# Side-chain swaps in an antibody Fv against a bacterial thioredoxin-like protein

The target is a bacterial thioredoxin-like fold domain-containing protein.

Target sequence: MEIKILGTGCSNCKKLEANTKEAVKELNVDAQIIKVEDIRDIMKYGVMRTPAIVINEKVKMFGKVCTVDEIKKYISDEK

Starting Fv, with the heavy and light chains each numbered sequentially: VH: QVQLVQSGAEMKKPGSSVKVSCKASGGTSDVVLYDWVRQAPGQGLEWMGGIDLEHGDAKYAEKFQGRLTITADRATNTAYMELSSLRFEDTAIYYCARTDIPPEDNEAGGYWGQGTLVTVSS VL: DIVMTQSPLSLPVTPGEPASISCRSNQSHLDDDGNQDFNWYLQRPGQSPQVLIYFASIRFPGVPDRFSGSGSGTDFTLKISRVEAEDVGVYYCMQDDGDTITFGPGTKVDIK

A model of the two together, with the target as the first chain:
């Protein structure tokens, strides 16, 4: 499972990454967390707002810092 | 293509409440954010708050915390804002704005409603 | 709280000439070269706002290439290479930090 965090490394991007790591740990899933920080690569997902979270190439949310519980739901929906 | 149509103009008295609707036609994205932005006469844009359609989690600008409620109904593709304890300075045009991603072409979307004039007068 | 300022607040222009609008945030939410969640909007007279530029420098589809955005950190610029009559209106910068959206005060562009 690949989980991508889209954003140029802002404080809220880092917070989303941290919440994602915690969600992966709590679910004990085998997931690779990848940071996408180049704006041209971010644009390929069609988002206009960051931070954003992408799981298995599907945008799950953008423009907010998702909670650990929301991310756990997104991960579980992709199993 | 998404179009946003807002409810009609409102005349309100101080201390009352107003509820503005924003109905989207079209759009198939599961990932949708609504934002409410107002503009007082002769003034700039002021963000009031927003909501994600999927979770129904609203967030509010600090200034409006306690008297603004934002909701959304996935079944009718409609977002709402309700502002209570109206004051004269709440006279403004209220806009809804929507951001979504069409799943099939992965292009960014951004849409604004036509605006709803709310006039607060005694 | 984030405070956005714009300069100038009023910009009379002659058609065919360039225009430049500056926007400054009192806080940076970027660790990099400033290409996150800084947008420019145009509100033409009697119309709803429309997005021109997002991610500081990316034109929204259908926006003419005479509009360009640049900047990073706390300082951002919108340029119009050759102003046209339909470019009249109020230009707003906006910052979205993933939690709070803040608009600048607006720059009124008008034909002199």

All structures and binding outcomes described here are computed predictions, not measurements.

## Step 1: heavy Leu33Asn, light Leu30Tyr/Asp97Trp

In the presence of heavy Leu33Asn and light Leu30Tyr/Asp97Trp, predicted binding appears greatly diminished. In the starting design, heavy Leu33 in CDR-H1 lies against target Arg49, Phe62 and Gly63. Light Asp97 hydrogen-bonds through its backbone to target Asn12, and light Leu30 makes no lasting contact. The variant cannot be placed reliably on the target. A polar amide may suit the surface of target Phe62 poorly, but the three swaps cannot be separated. The starting design remains the working design.

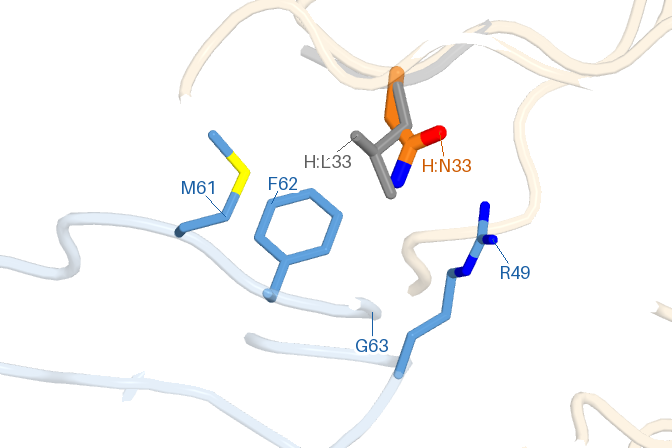
Heavy Leu33Asn, laid onto the earlier pose near target Arg49, Phe62 and Gly63, with the old side chain gray, the new one orange and target residues blue. Each close-up shows one of several predicted models, with close polar atoms joined by dashes; the description keeps to bonds found in a majority of the models.

## Step 2: light Asp37Asn

Binding is evaluated for light Asp37Asn, which is predicted to help. In CDR-L1, both aspartate and asparagine hydrogen-bond to target Thr50, including its backbone. The asparagine gives up contact with target Arg49, and heavy Leu33 loses target Gly63, so added contacts do not explain the gain. A neutral amide may be less costly to bury than a carboxylate. The swap enters the working design.

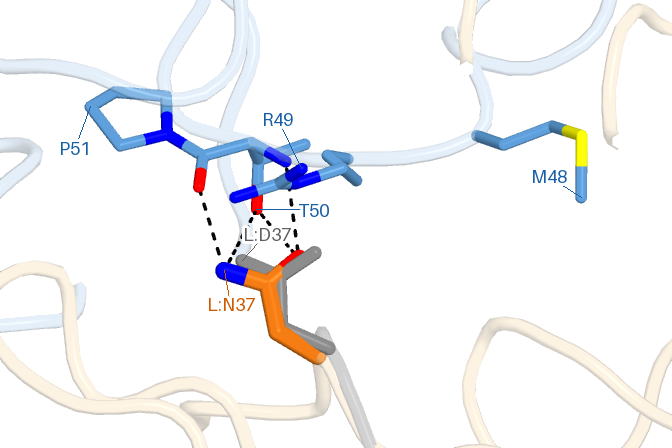
Light Asp37Asn beside target Met48, Arg49 and Thr50.

## Step 3: heavy Glu54Ile, light Tyr54Leu/Ile58Phe

If heavy Glu54Ile and light Tyr54Leu/Ile58Phe go ahead, the working design is expected to be roughly matched as a binder. Heavy Glu54 only grazes the target, whereas isoleucine rests on target Met61. Leucine at light framework position 54 keeps target Met48 and adds Met43, while light Phe58 meets the same target Ile39 and Met43 as isoleucine. Light Asn37 and Phe55 each lose some packing, which may offset the additions. None of the swaps is kept.

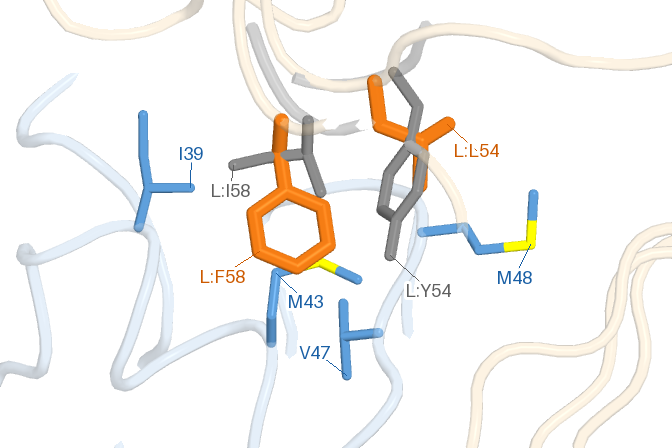
Light Tyr54Leu/Ile58Phe with target Ile39, Met43, Val47 and Met48.

## Step 4: heavy Leu33Ile/Asp35Ser/Asp52Glu

The likely effect of heavy Leu33Ile/Asp35Ser/Asp52Glu is that binding gets much weaker. In the working design, heavy Asp35 and Asp52 form salt bridges with target Arg49 and Lys64, respectively, and heavy Leu33 touches target Arg49 and Phe62. Serine removes one charge, glutamate extends the other, and isoleucine branches closer to the backbone. Any of these could contribute, and no dependable pose emerges to distinguish them. All three are discarded.

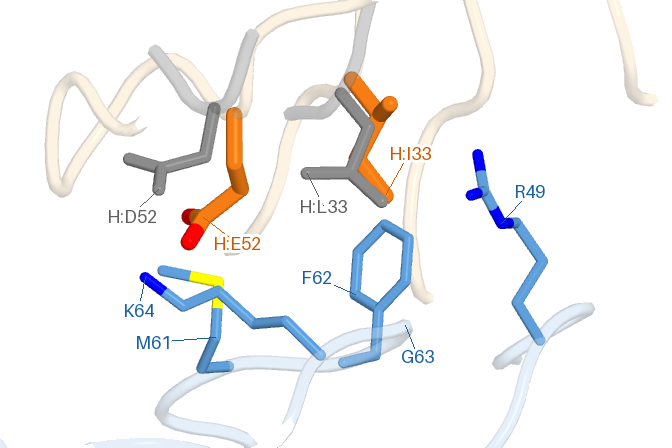
Heavy Leu33Ile/Asp52Glu, laid onto the earlier pose near target Arg49, Met61, Phe62 and Lys64.

## Step 5: heavy Asp100Gly

In the presence of heavy Asp100Gly, modelled binding appears sharply diminished, and the complex has no well-defined arrangement. The aspartate only brushes target Gly46 and Phe62, so its contacts do not account for the loss. Glycine may loosen CDR-H3, displacing the neighboring heavy Thr99 and Ile101 that do engage the target. The aspartate stays.

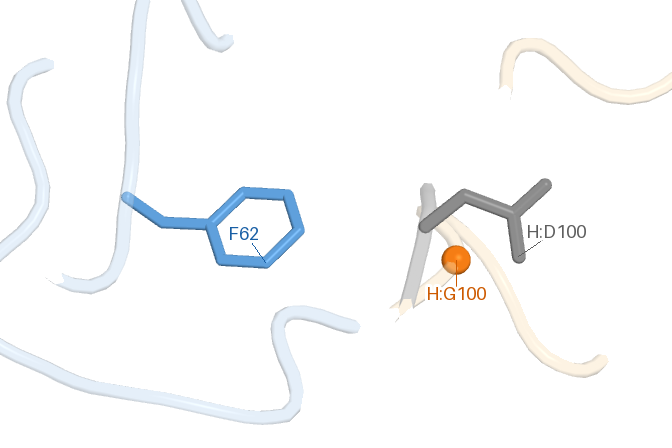
Heavy Asp100Gly near target Phe62.

## Step 6: light Asp96Tyr

Binding is evaluated for light Asp96Tyr, which is predicted to hurt considerably. This CDR-L3 aspartate forms a salt bridge with target Arg49. Tyrosine instead leans on target Arg49 and Gly63 and hydrogen-bonds to the Gly63 backbone, while heavy Thr99 loses target Met48. The new contacts seem a poor exchange for a compact, negative partner to the arginine. The swap is dropped.

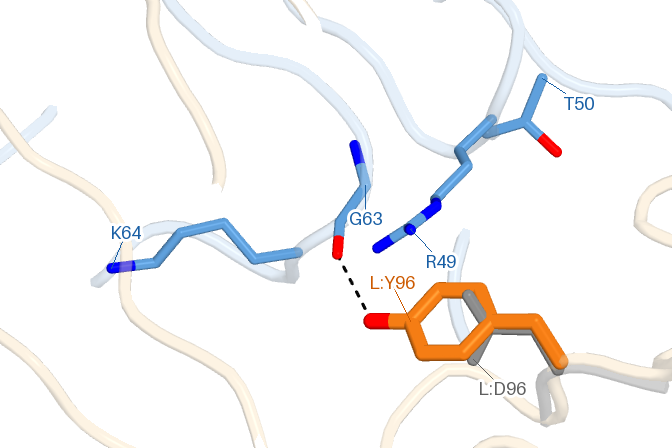
Light Asp96Tyr with target Arg49, Thr50, Gly63 and Lys64.

## Step 7: heavy His55Phe

If heavy His55Phe goes ahead, the working design is expected to be outperformed by a wide margin. The CDR-H2 histidine sits on the helical target residues Glu70 and Tyr74 and hydrogen-bonds to the latter. Phenylalanine forgoes that bond but covers target Lys73 as well. Heavy Asp52, Glu54 and Ile101 also gain packing, against target Lys64, Tyr74 and Gly46, respectively. A nonpolar ring plausibly fits the tyrosine and the aliphatic stems of glutamate and lysine better than imidazole does. The swap is carried forward.

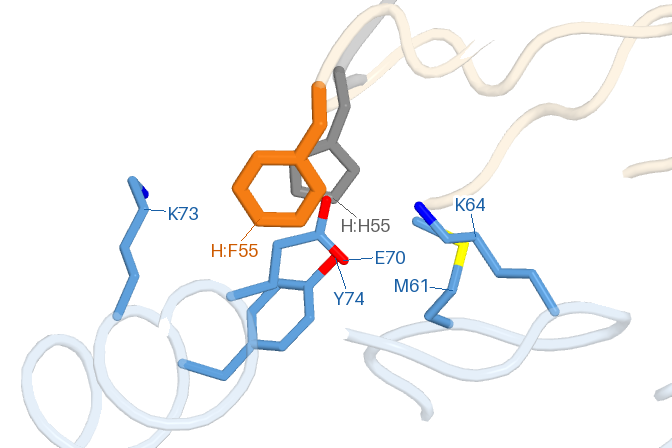
Heavy His55Phe against target Glu70, Lys73 and Tyr74.

## Step 8: heavy Ala108Pro

The likely effect of heavy Ala108Pro is that binding gets neither stronger nor weaker. Alanine in CDR-H3 touches target Met48, and proline keeps that contact while adding target Gly46. The ring seems to fit against this loop without benefit on its own. The working design is unchanged.

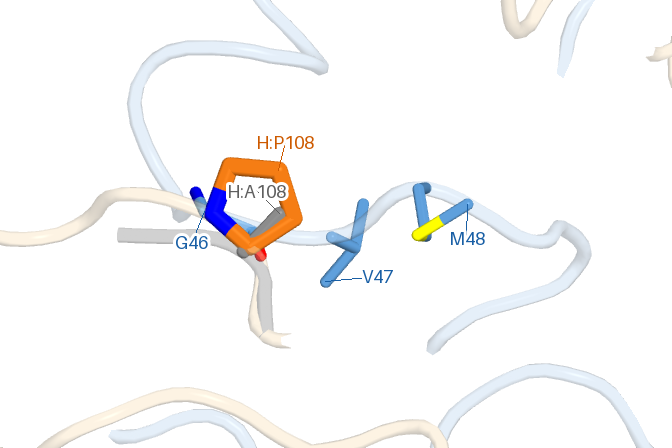
Heavy Ala108Pro beside target Gly46, Val47 and Met48.

## Step 9: heavy Asp52Ser

In the presence of heavy Asp52Ser, predicted binding appears strongly diminished. The CDR-H2 aspartate lies against target Met61 and Lys64 and forms a salt bridge with the lysine. The shorter, neutral serine only skims Met61. Heavy Glu54 and Thr99 also lose packing on target Tyr74 and Arg49, although light Asp32 gains target Ser11. This single swap suggests that both the charge and the fit of aspartate matter, and it is not adopted.

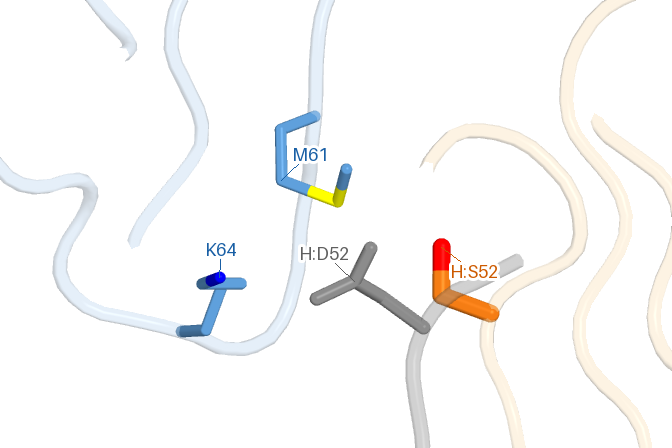
Heavy Asp52Ser near target Met61 and Lys64.

## Step 10: heavy Ile101Val

Binding is evaluated for heavy Ile101Val, which is predicted neither to help nor to hurt. Both side chains reach the target strand residues Val59 and Phe62, with valine touching target Val47 in place of Gly46. Heavy Val31 gains target Val59, while heavy Thr99 and light Asp96 lose their interactions with target Arg49. That salt bridge lapses here without evident cost, so tyrosine's bulk may also have mattered in step 6. Isoleucine remains in the working design.

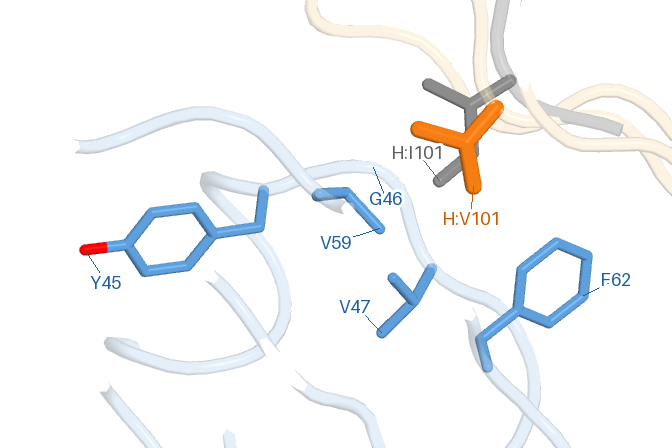
Heavy Ile101Val among target Gly46, Val47, Val59 and Phe62.

## Step 11: light Phe60Leu

If light Phe60Leu goes ahead, the working design is expected to remain the better binder. The CDR-L2 phenylalanine rests on target Met48, which leucine hardly reaches. Heavy Leu33, Thr99 and Ile101 also lose contacts along the same target loop. Methionine pairs well with aromatic rings, and this one may help seat the loop between the two chains. Phenylalanine is retained.

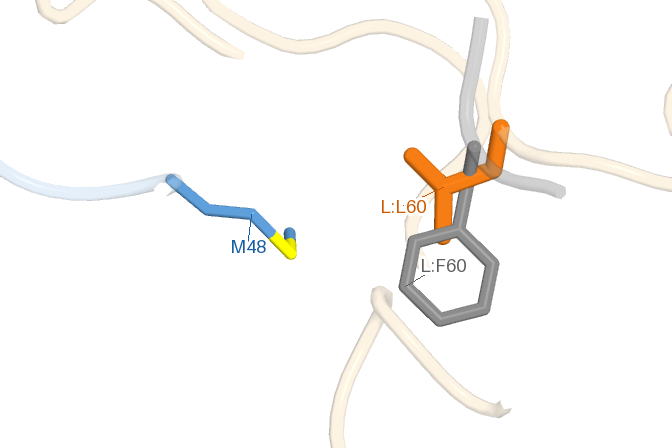
Light Phe60Leu next to target Met48.

## Step 12: heavy Asp35Tyr/Asp52Trp/Phe55Tyr

The likely effect of heavy Asp35Tyr/Asp52Trp/Phe55Tyr is that binding gets far weaker. The salt bridges from heavy Asp35 to target Arg49 and from heavy Asp52 to target Lys64 disappear, and heavy Tyr35 finds no stable partner. Heavy Trp52 spreads over target Met61, Phe62 and Lys64, hydrogen-bonding to the Phe62 backbone. Heavy Tyr55 keeps target Lys73 and Tyr74 but trades Glu70 for a hydrogen bond to Asp77. The lost charge pairs are a plausible cause, consistent with step 9, though no swap is isolated. None is kept.

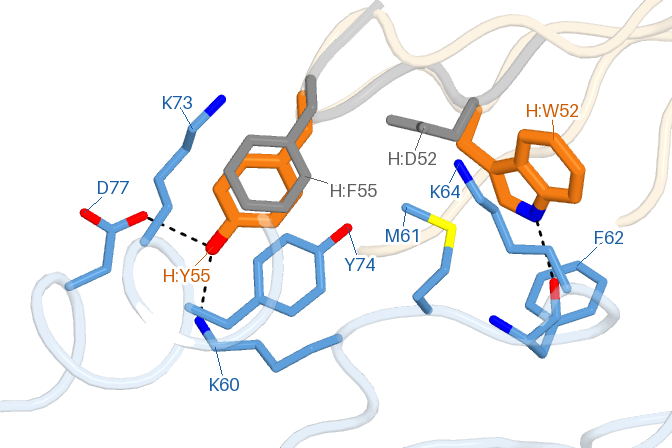
Heavy Asp52Trp/Phe55Tyr, with the old binder laid onto the new pose, near target Phe62, Lys64, Tyr74 and Asp77.

## Step 13: light Phe55Val

In the presence of light Phe55Val, computed binding appears diminished. This CDR-L2 ring spans target Ile39, Ile42, Val47, Met48, Arg49 and Thr50, whereas valine reaches only Ile39. Heavy Asp52 and Thr99 lose some packing too. Valine is probably too small to fill the largely hydrophobic space between the target's helix and loop. The swap is set aside.

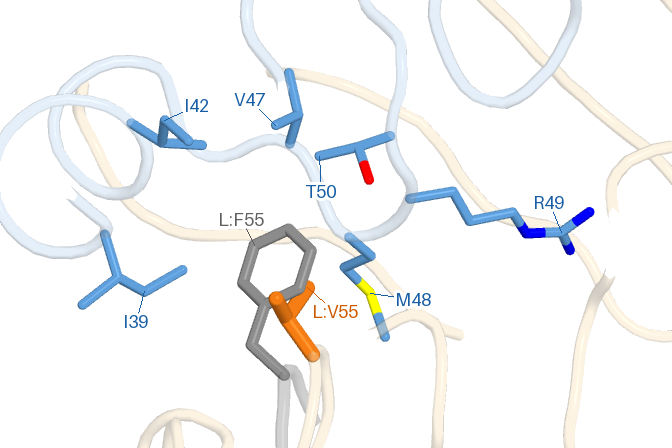
Light Phe55Val with target Ile39, Ile42 and the loop from Val47 to Thr50.

## Step 14: heavy Val31Ala/Ile101Val/Ala108Pro

Binding is evaluated for heavy Val31Ala/Ile101Val/Ala108Pro, which is predicted to help. Alanine in CDR-H1 keeps target Phe62 but releases Lys60 and Met61. Heavy Val101 adds target Val47 to the Gly46, Val59 and Phe62 that isoleucine touches, and heavy Pro108 adds target Gly46 to Met48. The latter two swaps are each neutral alone, and Val31Ala is never tested singly, so the gain can be assigned only to the set. Smaller side chains may let CDR-H3 settle more snugly on the target. All three join the working design.

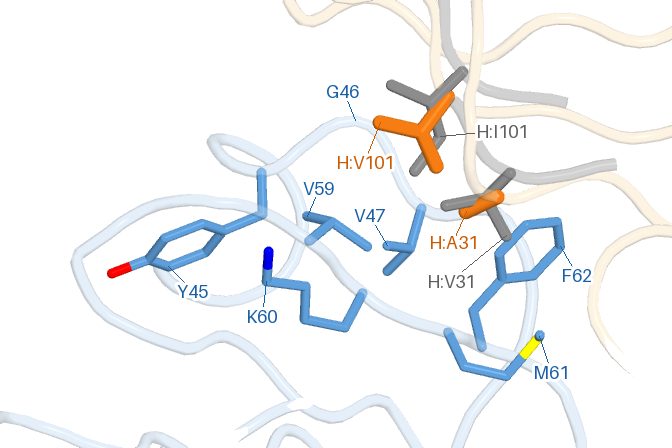
Heavy Val31Ala/Ile101Val near target Gly46, Val47, Val59, Met61 and Phe62.

## Step 15: light Gly34Arg

If light Gly34Arg goes ahead, the working design is expected to be about equaled. The backbone hydrogen bond from this CDR-L1 position to target Thr8 persists. Arginine adds contact with target Gly9 but brings a positive charge close to target Lys14, and the two effects may cancel. Glycine stays.

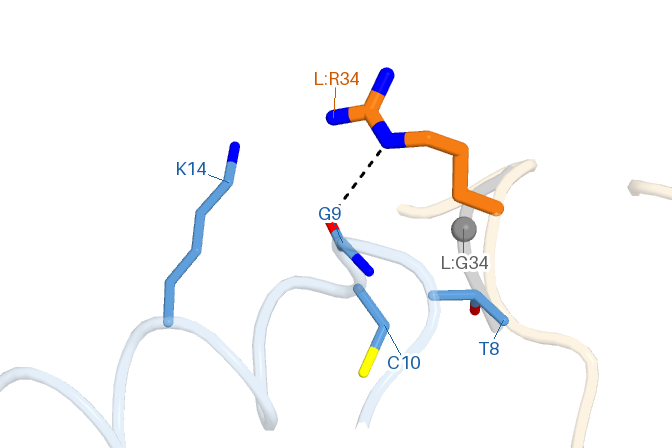
Light Gly34Arg beside target Thr8, Gly9, Cys10 and Lys14.

## Step 16: light Asp97Ser

The likely effect of light Asp97Ser is that binding stays about the same. The backbone of this CDR-L3 aspartate hydrogen-bonds to target Asn12, which serine only grazes. That bond therefore seems to contribute little. The swap is not carried forward.

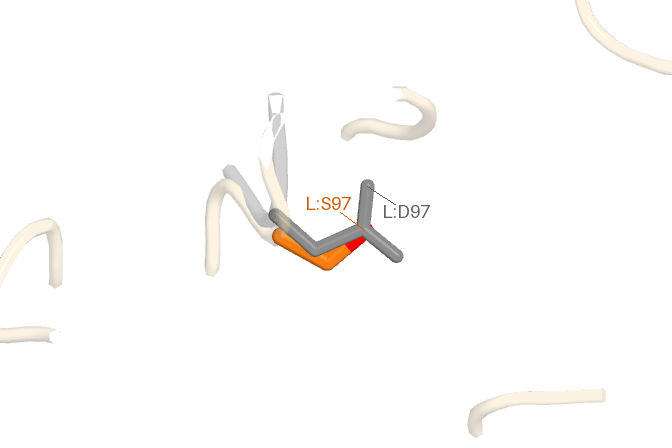
Light Asp97Ser, with no target residue close enough to be drawn.

## The resulting design and what the target favors

The best design carries heavy Val31Ala/His55Phe/Ile101Val/Ala108Pro and light Asp37Asn. It is predicted to bind far better than the starting Fv, through a confidently modelled interface.

Final sequence: VH: QVQLVQSGAEMKKPGSSVKVSCKASGGTSDAVLYDWVRQAPGQGLEWMGGIDLEFGDAKYAEKFQGRLTITADRATNTAYMELSSLRFEDTAIYYCARTDVPPEDNEPGGYWGQGTLVTVSS VL: DIVMTQSPLSLPVTPGEPASISCRSNQSHLDDDGNQNFNWYLQRPGQSPQVLIYFASIRFPGVPDRFSGSGSGTDFTLKISRVEAEDVGVYYCMQDDGDTITFGPGTKVDIK

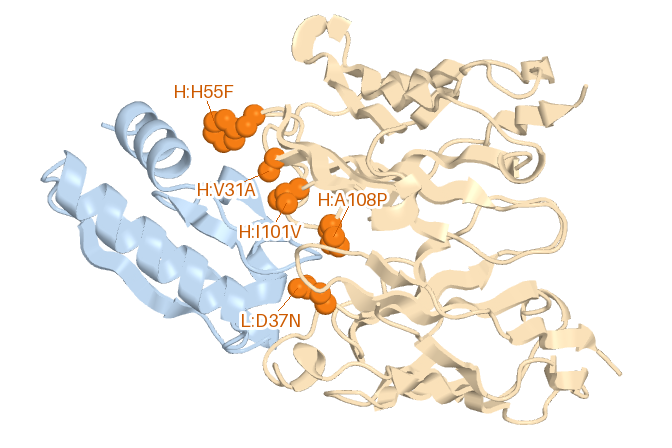
The final complex, with the target pale blue, the binder pale orange and side chains that differ from the start as orange spheres.

The predictions favor aromatic rings at three sites: heavy Phe55 on the target helix bearing Glu70, Lys73 and Tyr74, light Phe55 between target Ile39 and the Val47–Thr50 loop, and light Phe60 on target Met48. They also favor aspartates facing the target's positive charges, at heavy 52 for Lys64 and at light 96 for Arg49. Heavy Asp35 pairs with the same arginine, although it is changed only alongside other swaps.

Target Thr50 appears best served by a neutral hydrogen-bonding amide at light 37. The surface formed by target Gly46, Val47, Met48, Val59 and Phe62 suits compact nonpolar side chains, with heavy Ala31, Val101 and Pro108 favored as a set. Light 34 and 97 tolerate the swaps tried singly there.

The predictions argue against shrinking light Phe55 or Phe60, replacing the salt-bridging aspartates with serine or bulky aromatics even when new contacts form, and placing glycine at heavy 100.